Mutations in an antibody Fv against PsbP

The target was photosystem II oxygen evolving complex protein PsbP, from Cyanobacteriota.

Target sequence: MAESRGVEWYREWYWRSVPALVAGLVALGLTGCNTLGLSRSPESDEEMGNQYVNSGFRGDSLVSRVKPVRVGLPNGWQAAPEGNLHPSADLEAYNPDQDLFLVVLGESRAAVGPGNLEEQASNYLQILKSGFSGGTANQSRTGVNQVDSFPAVQYEVRGEVAQRPVAYLHTTVEMGEEYYQVVVWTPDDLRMANADAMRSIVQEFSAAQQ

Starting heavy (HC) and light (LC) variable domains, each numbered sequentially: VH: DVQLQESGPSLVKPSQTLSLTCSVTGDSITEGTWSWIRKFPGNRLEYMGYVDYEGSIYYNPSLKSRISITRDTSKNQYYLDLNSVTTEDTATYYCANLNRAYWGQGTLVTVSA VL: DIVLTQSPATLSVTPGNSVSLSCRASQSVGNDLHWYQQKSHESPRLLIKYAAMPMSGIPSRFRGRGRGTRFRLSINSVETEDFGMYFCQQSFSKPYTFGGGTKLEIK

Predicted structure:
């Protein structure tokens, strides 16, 4: 009985991951799945231990405790407090002054089943869009094909979540035996002002060194 | 540095139109959502409405058809007109971009005969 | 409209002590609840966004928590610069609404 991650258990994990990502900004009244596991122990020392301060000039670096990945935190970015963006995120950060949000979600290739990077990126995009409301969703593939020299597929996605316009930059990265969703989002009315910041933070994602 | 500055008369007579200008420097009003908010005596805050980056408008239903918000992108300004004012419209008026946490300094408008 | 009820209306505290301010929504606003500080003769200053996310430059003694209809703002070891008005604001449903405020004053 290999760790097959049972279809029902697996879909529940996906649903919690994707709907919370879609709803992270505009569906700020959604279910408690994004905070359930992270709010039970808000003691400062343990929560503070998940943050690394690398430099005061370029911000901090955030390193996952479970996966071999990190993201650099440029000025203005900081770790999300108490992990309240997504309960299953491997990394989560925000830039409060620009209303920008980042989550990173990793999955083993065995858990997602057969398919190449293109197929997995398409599957993740379909899950992201399934949380949209209203009648419009626009997507556009970008020219980005790597992050930290790993193969990647990136989409710009615009839609409504709970009737709130949101813009996403969704990047699927194939890193060894894992796929990572690197998801950045902002209110759609800030999409153009934040475009460079959104593109830049994705490129701060990298494999962590021991 | 983004700054929002309200300007307009500090005294308006009842039944007249209250007209205010918000001048924005350091950012373009063609991005983001630009709001008017007022604070009454007694510290009650009321959200009045906005104009967004596409020029779309929202008005608080409590102000019915008395309110008009417009913009001039060439001057990087947006405006509030509130018609048929009464003494109950006496308040400090703020322009703001709530998502970016930008607020003007506020301007007190008194409505009295 | 969603009504936000803040309590207490006035909170007197000696600097160095800790306080907790309450905001209750008439219906669920998820975590679309934000905390502002307003000192005399100043514009509102956003402290905490989305219930628990501090703005840059906000001292770590300010902490927000809550979800749904019940929210709190905690200030550990109040400093003299913290005295003033505190408002909660919801952005879940238009029109956006503000609480009536809590005045934090020196005891």
């Amino acid at each position: 009985m290999a760790e097959s991650r049972g279809v029902e258990w697996y879909r529940e994990w996906y649903w919690r991951s994707v709907p919370a990502l879609v709803a992270g900004l505009v569906a700020l009244g959604l279910t408690g799945c994004n905070t359930l596991g992270l709010s039970r122990s808000p003691e400062s020392d343990e929560e503070m231990g998940n943050q690394y301060v690398n430099s005061g000039f370029r911000g901090d670096s955030l390193v996952s405790r479970v996966k071999p990945v990190r993201v650099g935190l440029p000025n203005g970015w900081q770790a999300a407090p108490e992990g309240n963006l997504h309960p299953s995120a491997d990394l989560e950060a925000y830039n409060p002054d620009q209303d920008l949000f980042l989550v990173v979600l990793g999955e083993s290739r065995a858990a997602v089943g057969p398919g190449n990077l293109e197929e997995q990126a398409s599957n993740y995009l379909q899950i992201l869009k399934s949380g949209f409301s209203g009648g419009t969703a626009n997507q556009s593939r970008t020219g980005v094909n790597q992050v930290d020299s790993f193969p990647a597929v990136q989409y710009e996605v615009r839609g409504e979540v709970a009737q709130r316009p949101v813009a996403y930059l969704h990047t699927t990265v194939e890193m060894g035996e894992e796929y990572y969703q690197v998801v950045v989002w902002t209110p759609d009315d800030l999409r153009m002002a934040n475009a460079d910041a959104m593109r830049s933070i994705v490129q701060e994602f990298s494999a962590a060194q021991q | 540095d983004v700054q929002l500055q309200e300007s307009g008369p500090s005294l308006v007579k009842p039944s007249q139109t209250l007209s205010l200008t918000c001048s924005v420097t350091g950012d373009s009003i063609t991005e983001g959502t630009w709001s008017w908010i007022r604070k009454f005596p007694g510290n009650r805050l009321e959200y009045m409405g906005y104009v967004d980056y596409e020029g779309s408008i929202y008005y608080n239903p409590s102000l019915k058809s008395r309110i008009s918000i417009t913009r001039d992108t060439s001057k990087n300004q947006y405006y509030l007109d509130l018609n048929s004012v009464t003494t109950e419209d006496t308040a400090t008026y703020y322009c703001a971009n709530l998502n970016r946490a930008y607020w003007g300094q506020g301007t007190l408008v008194t409505v009295s005969a | 409209d969603i009504v936000l009820t803040q309590s207490p209306a006035t909170l007197s505290v000696t600097p160095g002590n800790s306080v907790s301010l309450s905001c209750r929504a008439s219906q669920s606003v998820g975590n679309d609840l934000h905390w502002y500080q307003q000192k005399s003769h100043e514009s509102p200053r956003l402290l905490i966004k989305y219930a628990a996310m501090p703005m840059s430059g906000i001292p770590s003694r300010f902490r927000g928590r809550g979800r749904g209809t019940r929210f709190r703002l905690s200030i550990n070891s109040v400093e003299t610069e913290d005295f003033g008005m505190y408002f909660c604001q919801q952005s879940f449903s238009k029109p956006y609404t503000f609480g009536g405020g809590t005045k934090l004053e020196i005891k």

All structures and binding effects described here were predicted, and none was measured.

Trial 1. HC Gly32 to Arg, LC Asn31 to Asp, LC Tyr50 to Asp and LC Pro54 to Glu gave a large predicted loss, and the starting sequence remained the working design. The variant could not be placed reliably on the target. Previously, HC Gly32 had hydrogen bonded backbone to backbone with target Asp189, and LC Tyr50 had hydrogen bonded to target Asp99 and rested against Phe101. Replacing that tyrosine with an acid may have set up repulsion with Asp99.

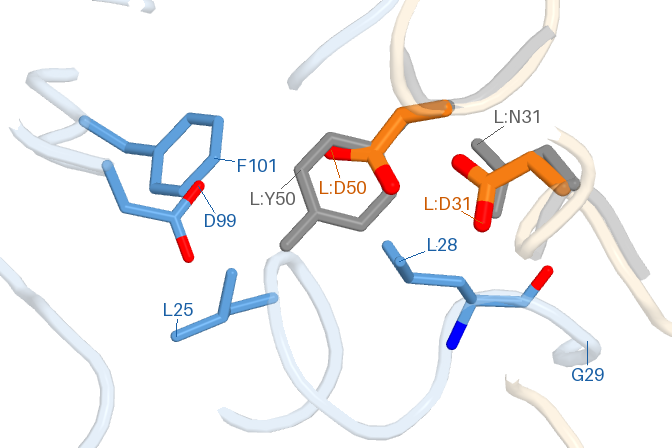
LC Tyr50 to Asp and Asn31 to Asp, superimposed near target Asp99 and Phe101, with old side chains gray, new ones orange and target residues blue. Dashes in these pictures mark polar contacts in a single prediction; the text goes by what most predictions agree on, which may be fewer bonds.

Trial 2. With HC Gly32 to Tyr, LC Pro54 to Leu, LC Met55 to Glu and LC Ser56 to Thr, computed binding went down sharply, and the set was dropped. No dependable pose emerged. In the working design, LC positions 54 to 56 in CDR-L2 lay along target Tyr94, Pro96 and Asp97. Glu55 may have suited the nonpolar Pro96 less well than methionine, and Tyr32 may have crowded the HC backbone contact with Asp189.

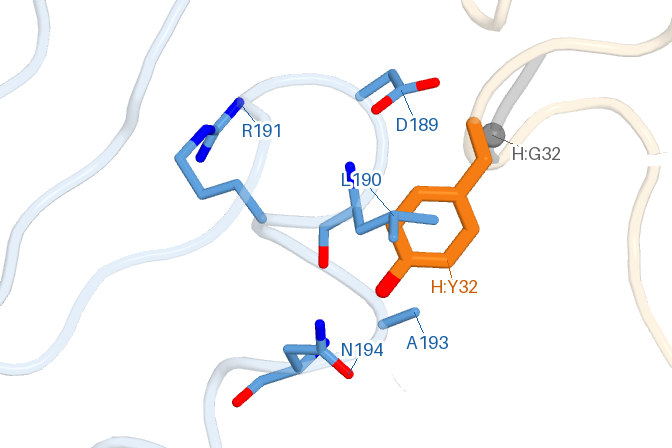
HC Gly32 to Tyr, superimposed near target Asp189, Leu190 and Ala193.

Trial 3. HC Asn99 to Arg and HC Arg100 to Leu, both in CDR-H3, came out far ahead in the prediction and became the working design. Asn99 had only grazed the target. Arg99 formed salt bridges with target Asp99 and Asp189 and lay against Pro187 and Leu190, plausibly because its long, positively charged side chain suited this mixed acidic and nonpolar patch. Leu100 gave up the old arginine's hydrogen bond to the target Asp97 backbone, kept contact with Leu190 and added Gln98. The pose shifted, and the two contributions could not be separated.

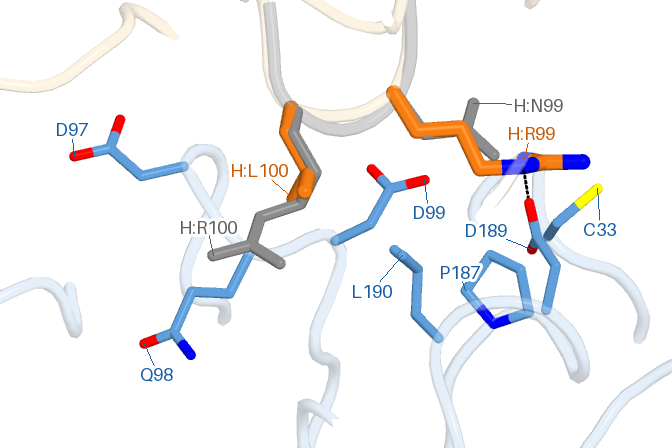
HC Asn99 to Arg and Arg100 to Leu, superimposed near target Gln98, Asp99, Asp189 and Leu190.

Trial 4. HC Leu100 to Arg, HC Ala101 to Gly, LC Gly30 to Glu and LC Lys94 to Leu were computed to be strongly unfavorable and were not kept. Arg100 still met target Gln98 but lost Leu190, suggesting that leucine fitted better alongside HC Arg99. LC Glu30 only brushed target Trp15, while HC 101 and LC 94 had no persistent contact before or after. As the pose moved, LC framework contacts with target Pro42, Ser44 and Met48 disappeared.

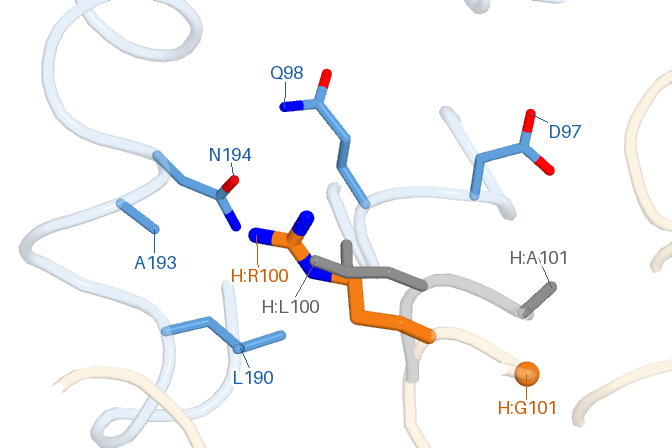
HC Leu100 to Arg and Ala101 to Gly near target Asp97, Gln98 and Leu190.

Trial 5. LC Asn31 to Arg, Asp32 to Thr, Pro54 to Lys and Ser56 to Val came out far behind in the prediction, leaving the working design unchanged. The modelled pose was uncertain. LC Asp32 had formed a salt bridge with target Arg164, and Ser56 had hydrogen bonded to Asp97 through both backbone and side chain. Threonine lacks the charge and valine the hydroxyl, either of which could explain the loss.

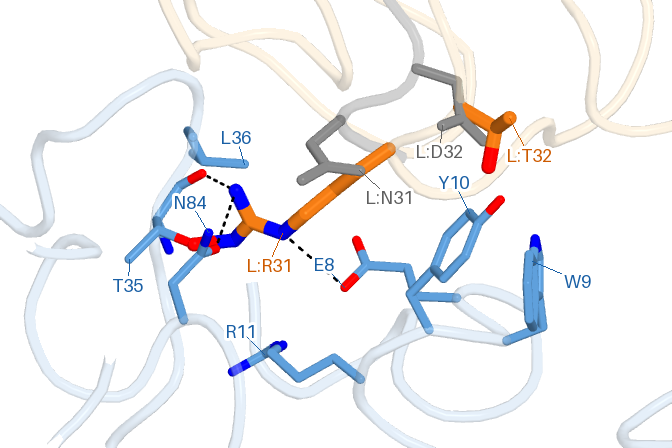
LC Asn31 to Arg and Asp32 to Thr near target Trp9, Tyr10 and Arg11.

Trial 6. For HC Leu100 to Lys, LC Asn31 to His, LC Lys49 to Phe and LC Tyr50 to Gln, the result was a large predicted loss, and the set was discarded. No convincing complex was modelled. LC Lys49, a framework residue, had paired with target Asp99 and hydrogen bonded to the Pro96 backbone, neither of which a phenylalanine side chain can do. The aromatic ring against target Phe101 and the leucine against Leu190 were also removed, so several causes were possible.

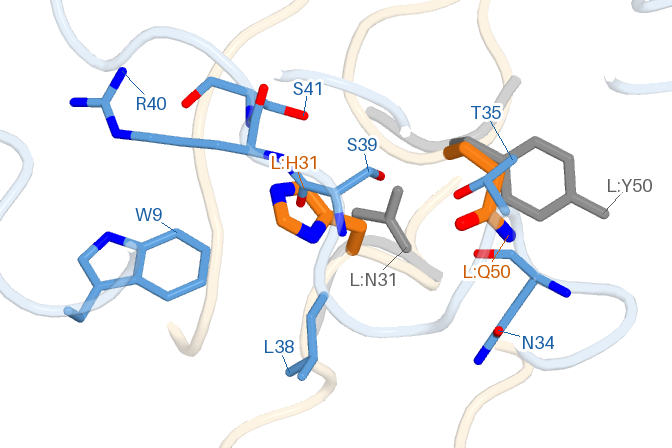
LC Tyr50 to Gln and Asn31 to His, superimposed near target Leu38, Ser39 and Arg40.

Trial 7. With HC Glu31 to Leu, HC Tyr53 to His, LC Gly30 to Asp and LC Asn31 to Phe, computed binding went up, and this became the working design. LC Asp30 formed a salt bridge with target Arg164, out of the glycine's reach, and LC Phe31 traded a hydrogen bond to Ser39 for packing on Trp13. HC Leu31 kept contact with the nonpolar target Met192 and Ala193, without the glutamate's hydrogen bond. HC His53 stayed against Asp189 but lost Asp188, and the shifted pose cost HC Thr33 its backbone bond to Asp189. The new charge pair and nonpolar packing may have outweighed the lost hydrogen bonds.

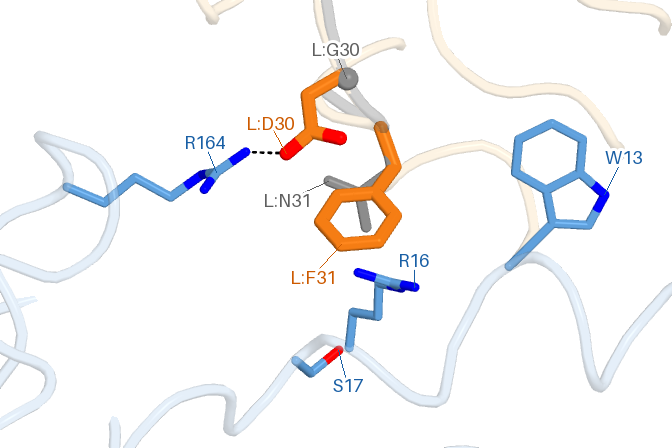
LC Asn31 to Phe and Gly30 to Asp, superimposed near target Trp13 and Arg164.

Trial 8. HC Ala101 to Gly, LC Val29 to Pro, LC Ser93 to Pro and LC Lys94 to Leu were computed to be favorable and were carried forward. Their own contacts did not explain this, since only Pro29 even grazed the target, at Arg164. In the adjusted pose, LC Phe92 packed against target Gln163 and Arg164, and HC Thr33 regained its backbone bond to Asp189. The prolines may have helped by shaping the loops. Gly101 and Leu94 had also appeared in trial 4, so that loss more likely came from its other mutations.

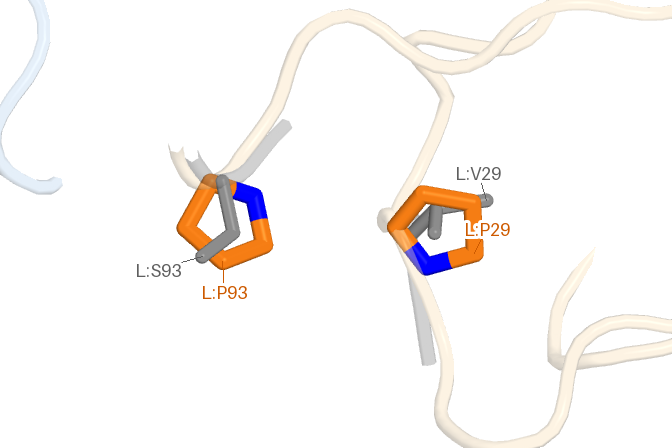
LC Val29 to Pro and Ser93 to Pro, superimposed, with no target residue near enough to draw.

Trial 9. LC Asp30 to Tyr, Ala51 to Arg, Ala52 to Leu and Met55 to Phe came out behind in the prediction and were not adopted. Tyr30 lay against target Glu12 in place of the salt bridge to Arg164. Leu52 reached target Asn84, Arg51 made only glancing contacts, and Phe55 kept the methionine's partners, Pro96 and Asp97. The pose shifted and LC Ser56 lost its backbone bond to Asp97. The added packing apparently did not repay the lost polar contacts.

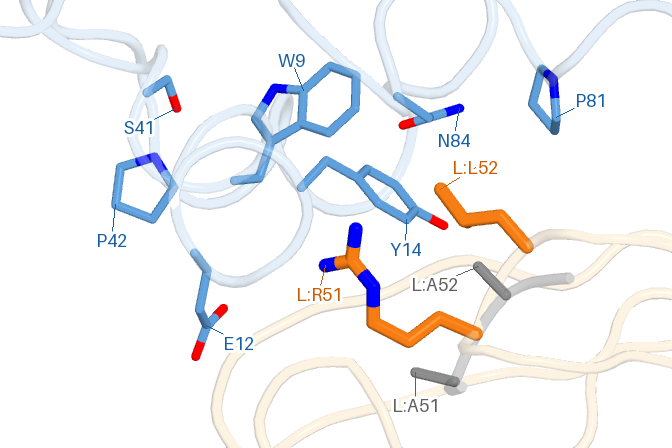
LC Ala52 to Leu and Ala51 to Arg near target Tyr14 and Asn84.

Trial 10. After HC Leu31 to Ala, LC Asp30 to Lys, LC Lys49 to Glu and LC Ser56 to Asn, computed binding went down steeply, so the working design stood. No trustworthy pose was found. The charge reversals would have put LC Lys30 by target Arg164 and LC Glu49 by target Asp99, probably turning attraction into repulsion. Alanine also offered less surface to target Met192 and Ala193.

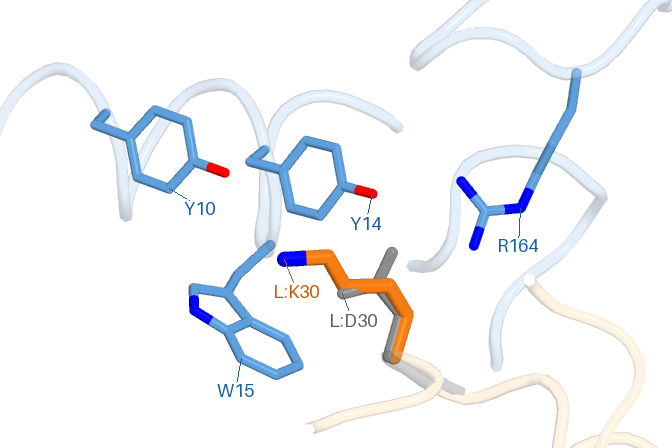
LC Asp30 to Lys, superimposed near target Trp15 and Arg164.

Trial 11. LC Ser28 to Arg, Lys49 to Glu, Tyr50 to Arg and Ser56 to Ile produced a large predicted loss and were set aside. The variant's placement was unresolved. Ser28 had made no lasting contact, but the other positions had held target Pro96, Asp97, Asp99 and Phe101. Any attraction between Arg50 and Asp99 seemingly could not offset an acid at position 49 and the loss of the tyrosine ring and serine hydroxyl.

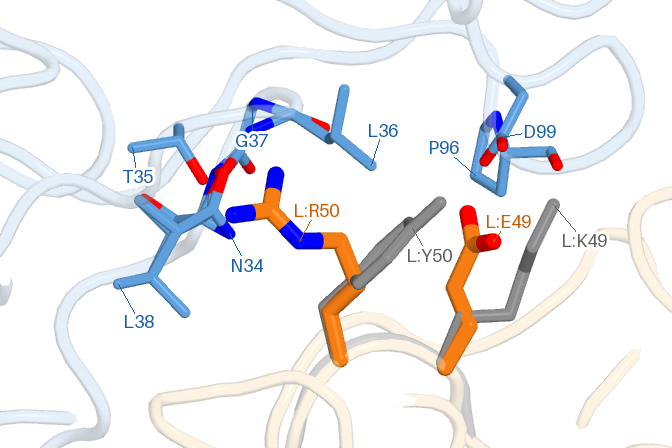
LC Tyr50 to Arg and Lys49 to Glu, superimposed near target Pro96 and Asp99.

Trial 12. HC Gly32 to Pro and LC Ser56 to Thr were computed to be strongly unfavorable and were not retained. Pro32 packed against target Asp189 and Leu190 but lost the glycine's backbone hydrogen bond. In the displaced pose, HC Thr33 lost its own backbone bond to Asp189, and HC Leu31 left Met192 and Ala193. LC Thr56 kept the side-chain bond to target Asp97 but not the backbone one. Both sites seemed to depend on a close backbone approach.

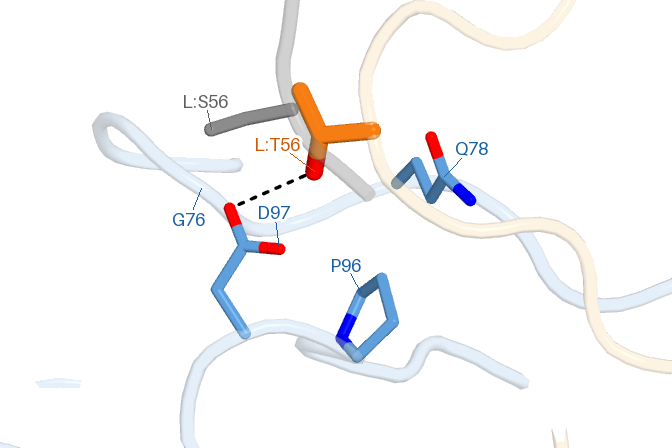
LC Ser56 to Thr near target Gln78, Pro96 and Asp97.

Trial 13. HC Gly32 to Leu, HC Thr33 to Ile, HC Leu100 to Gly and LC Phe31 to Trp came out far behind in the prediction, and the working design was kept. Leu32 and Ile33 lost the hydrogen bonds to target Asp189, although Ile33 still touched it, and Gly100 gave up the packing on Gln98 and Leu190. LC Phe31 no longer had a stable partner in the working design, whereas Trp31 reached target Val18 and Pro19 in a shifted pose. That contact apparently could not compensate for the HC losses.

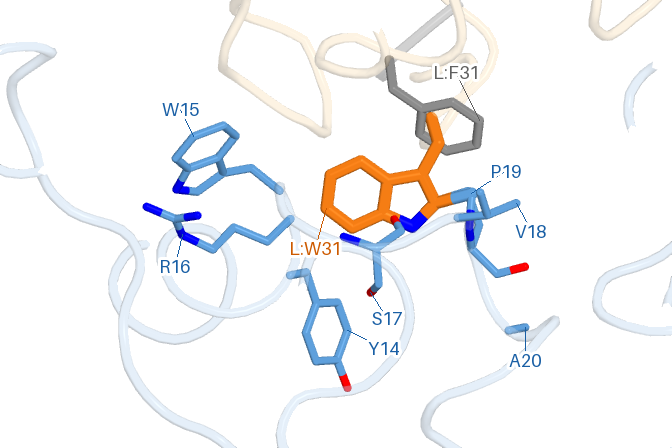
LC Phe31 to Trp near target Trp15, Val18 and Pro19.

Trial 14. With HC Arg99 to Tyr and LC Pro54 to Arg, computed binding went down sharply, and the pair was rejected. The pose moved, and Tyr99 only skimmed target Asp99, losing the arginine's salt bridges and its packing on Pro187, Asp189 and Leu190. LC position 54 touched the target only lightly before and after, making HC Arg99 the likelier source of the difference.

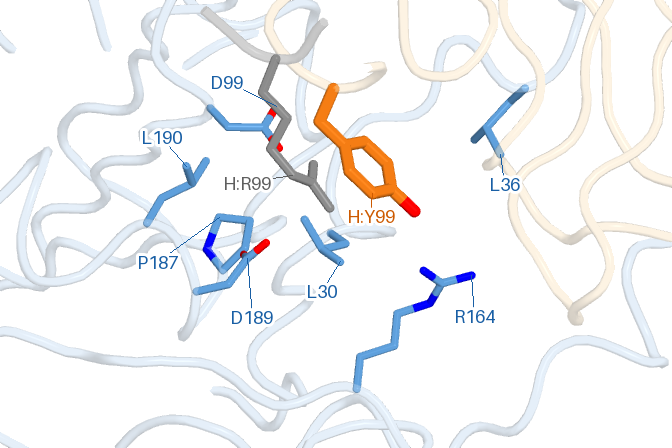
HC Arg99 to Tyr near target Asp99, Pro187, Asp189 and Leu190.

The best design combined the mutations of trials 3, 7 and 8. It came out far ahead of the start in the prediction, with a confidently modelled interface.

Final sequences: VH: DVQLQESGPSLVKPSQTLSLTCSVTGDSITLGTWSWIRKFPGNRLEYMGYVDHEGSIYYNPSLKSRISITRDTSKNQYYLDLNSVTTEDTATYYCANLRLGYWGQGTLVTVSA VL: DIVLTQSPATLSVTPGNSVSLSCRASQSPDFDLHWYQQKSHESPRLLIKYAAMPMSGIPSRFRGRGRGTRFRLSINSVETEDFGMYFCQQSFPLPYTFGGGTKLEIK

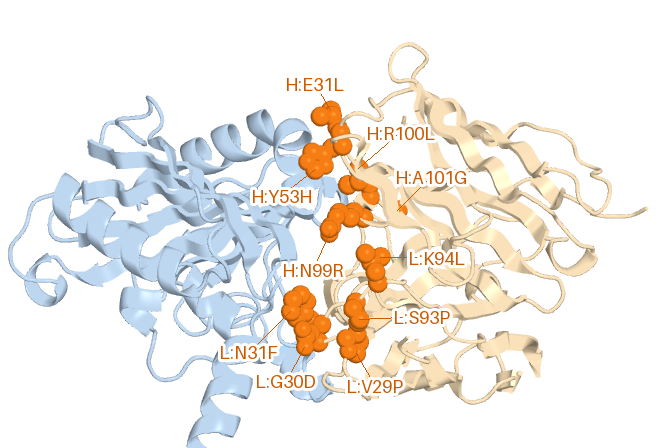
The final complex, with the target pale blue, the binder pale orange and side chains that differ from the start as orange spheres.

Although no mutation was tested alone, the predictions favored matching this target's charges and packing beside them. They favored arginine at HC 99 bridging target Asp99 and Asp189, lysine at LC 49 facing Asp99, and aspartates at LC 30 and 32 facing Arg164. Nonpolar contact came from HC Leu100 on target Leu190, HC Leu31 on Met192 and Ala193, LC Met53 and Met55 around Pro96, and LC Phe92 on Gln163 and Arg164. LC Tyr50 supplied both a hydroxyl for target Asp99 and a ring for Phe101.

The predictions also favored small residues where the backbone approached the target: HC Gly32 and Thr33 at Asp189, and LC Ser56 at Asp97. Every variant that replaced one of these had a large predicted loss. The changes to avoid were added bulk at those sites, reversed or removed charges at the salt bridges, and trading established hydrogen bonds for packing at the edge of the interface.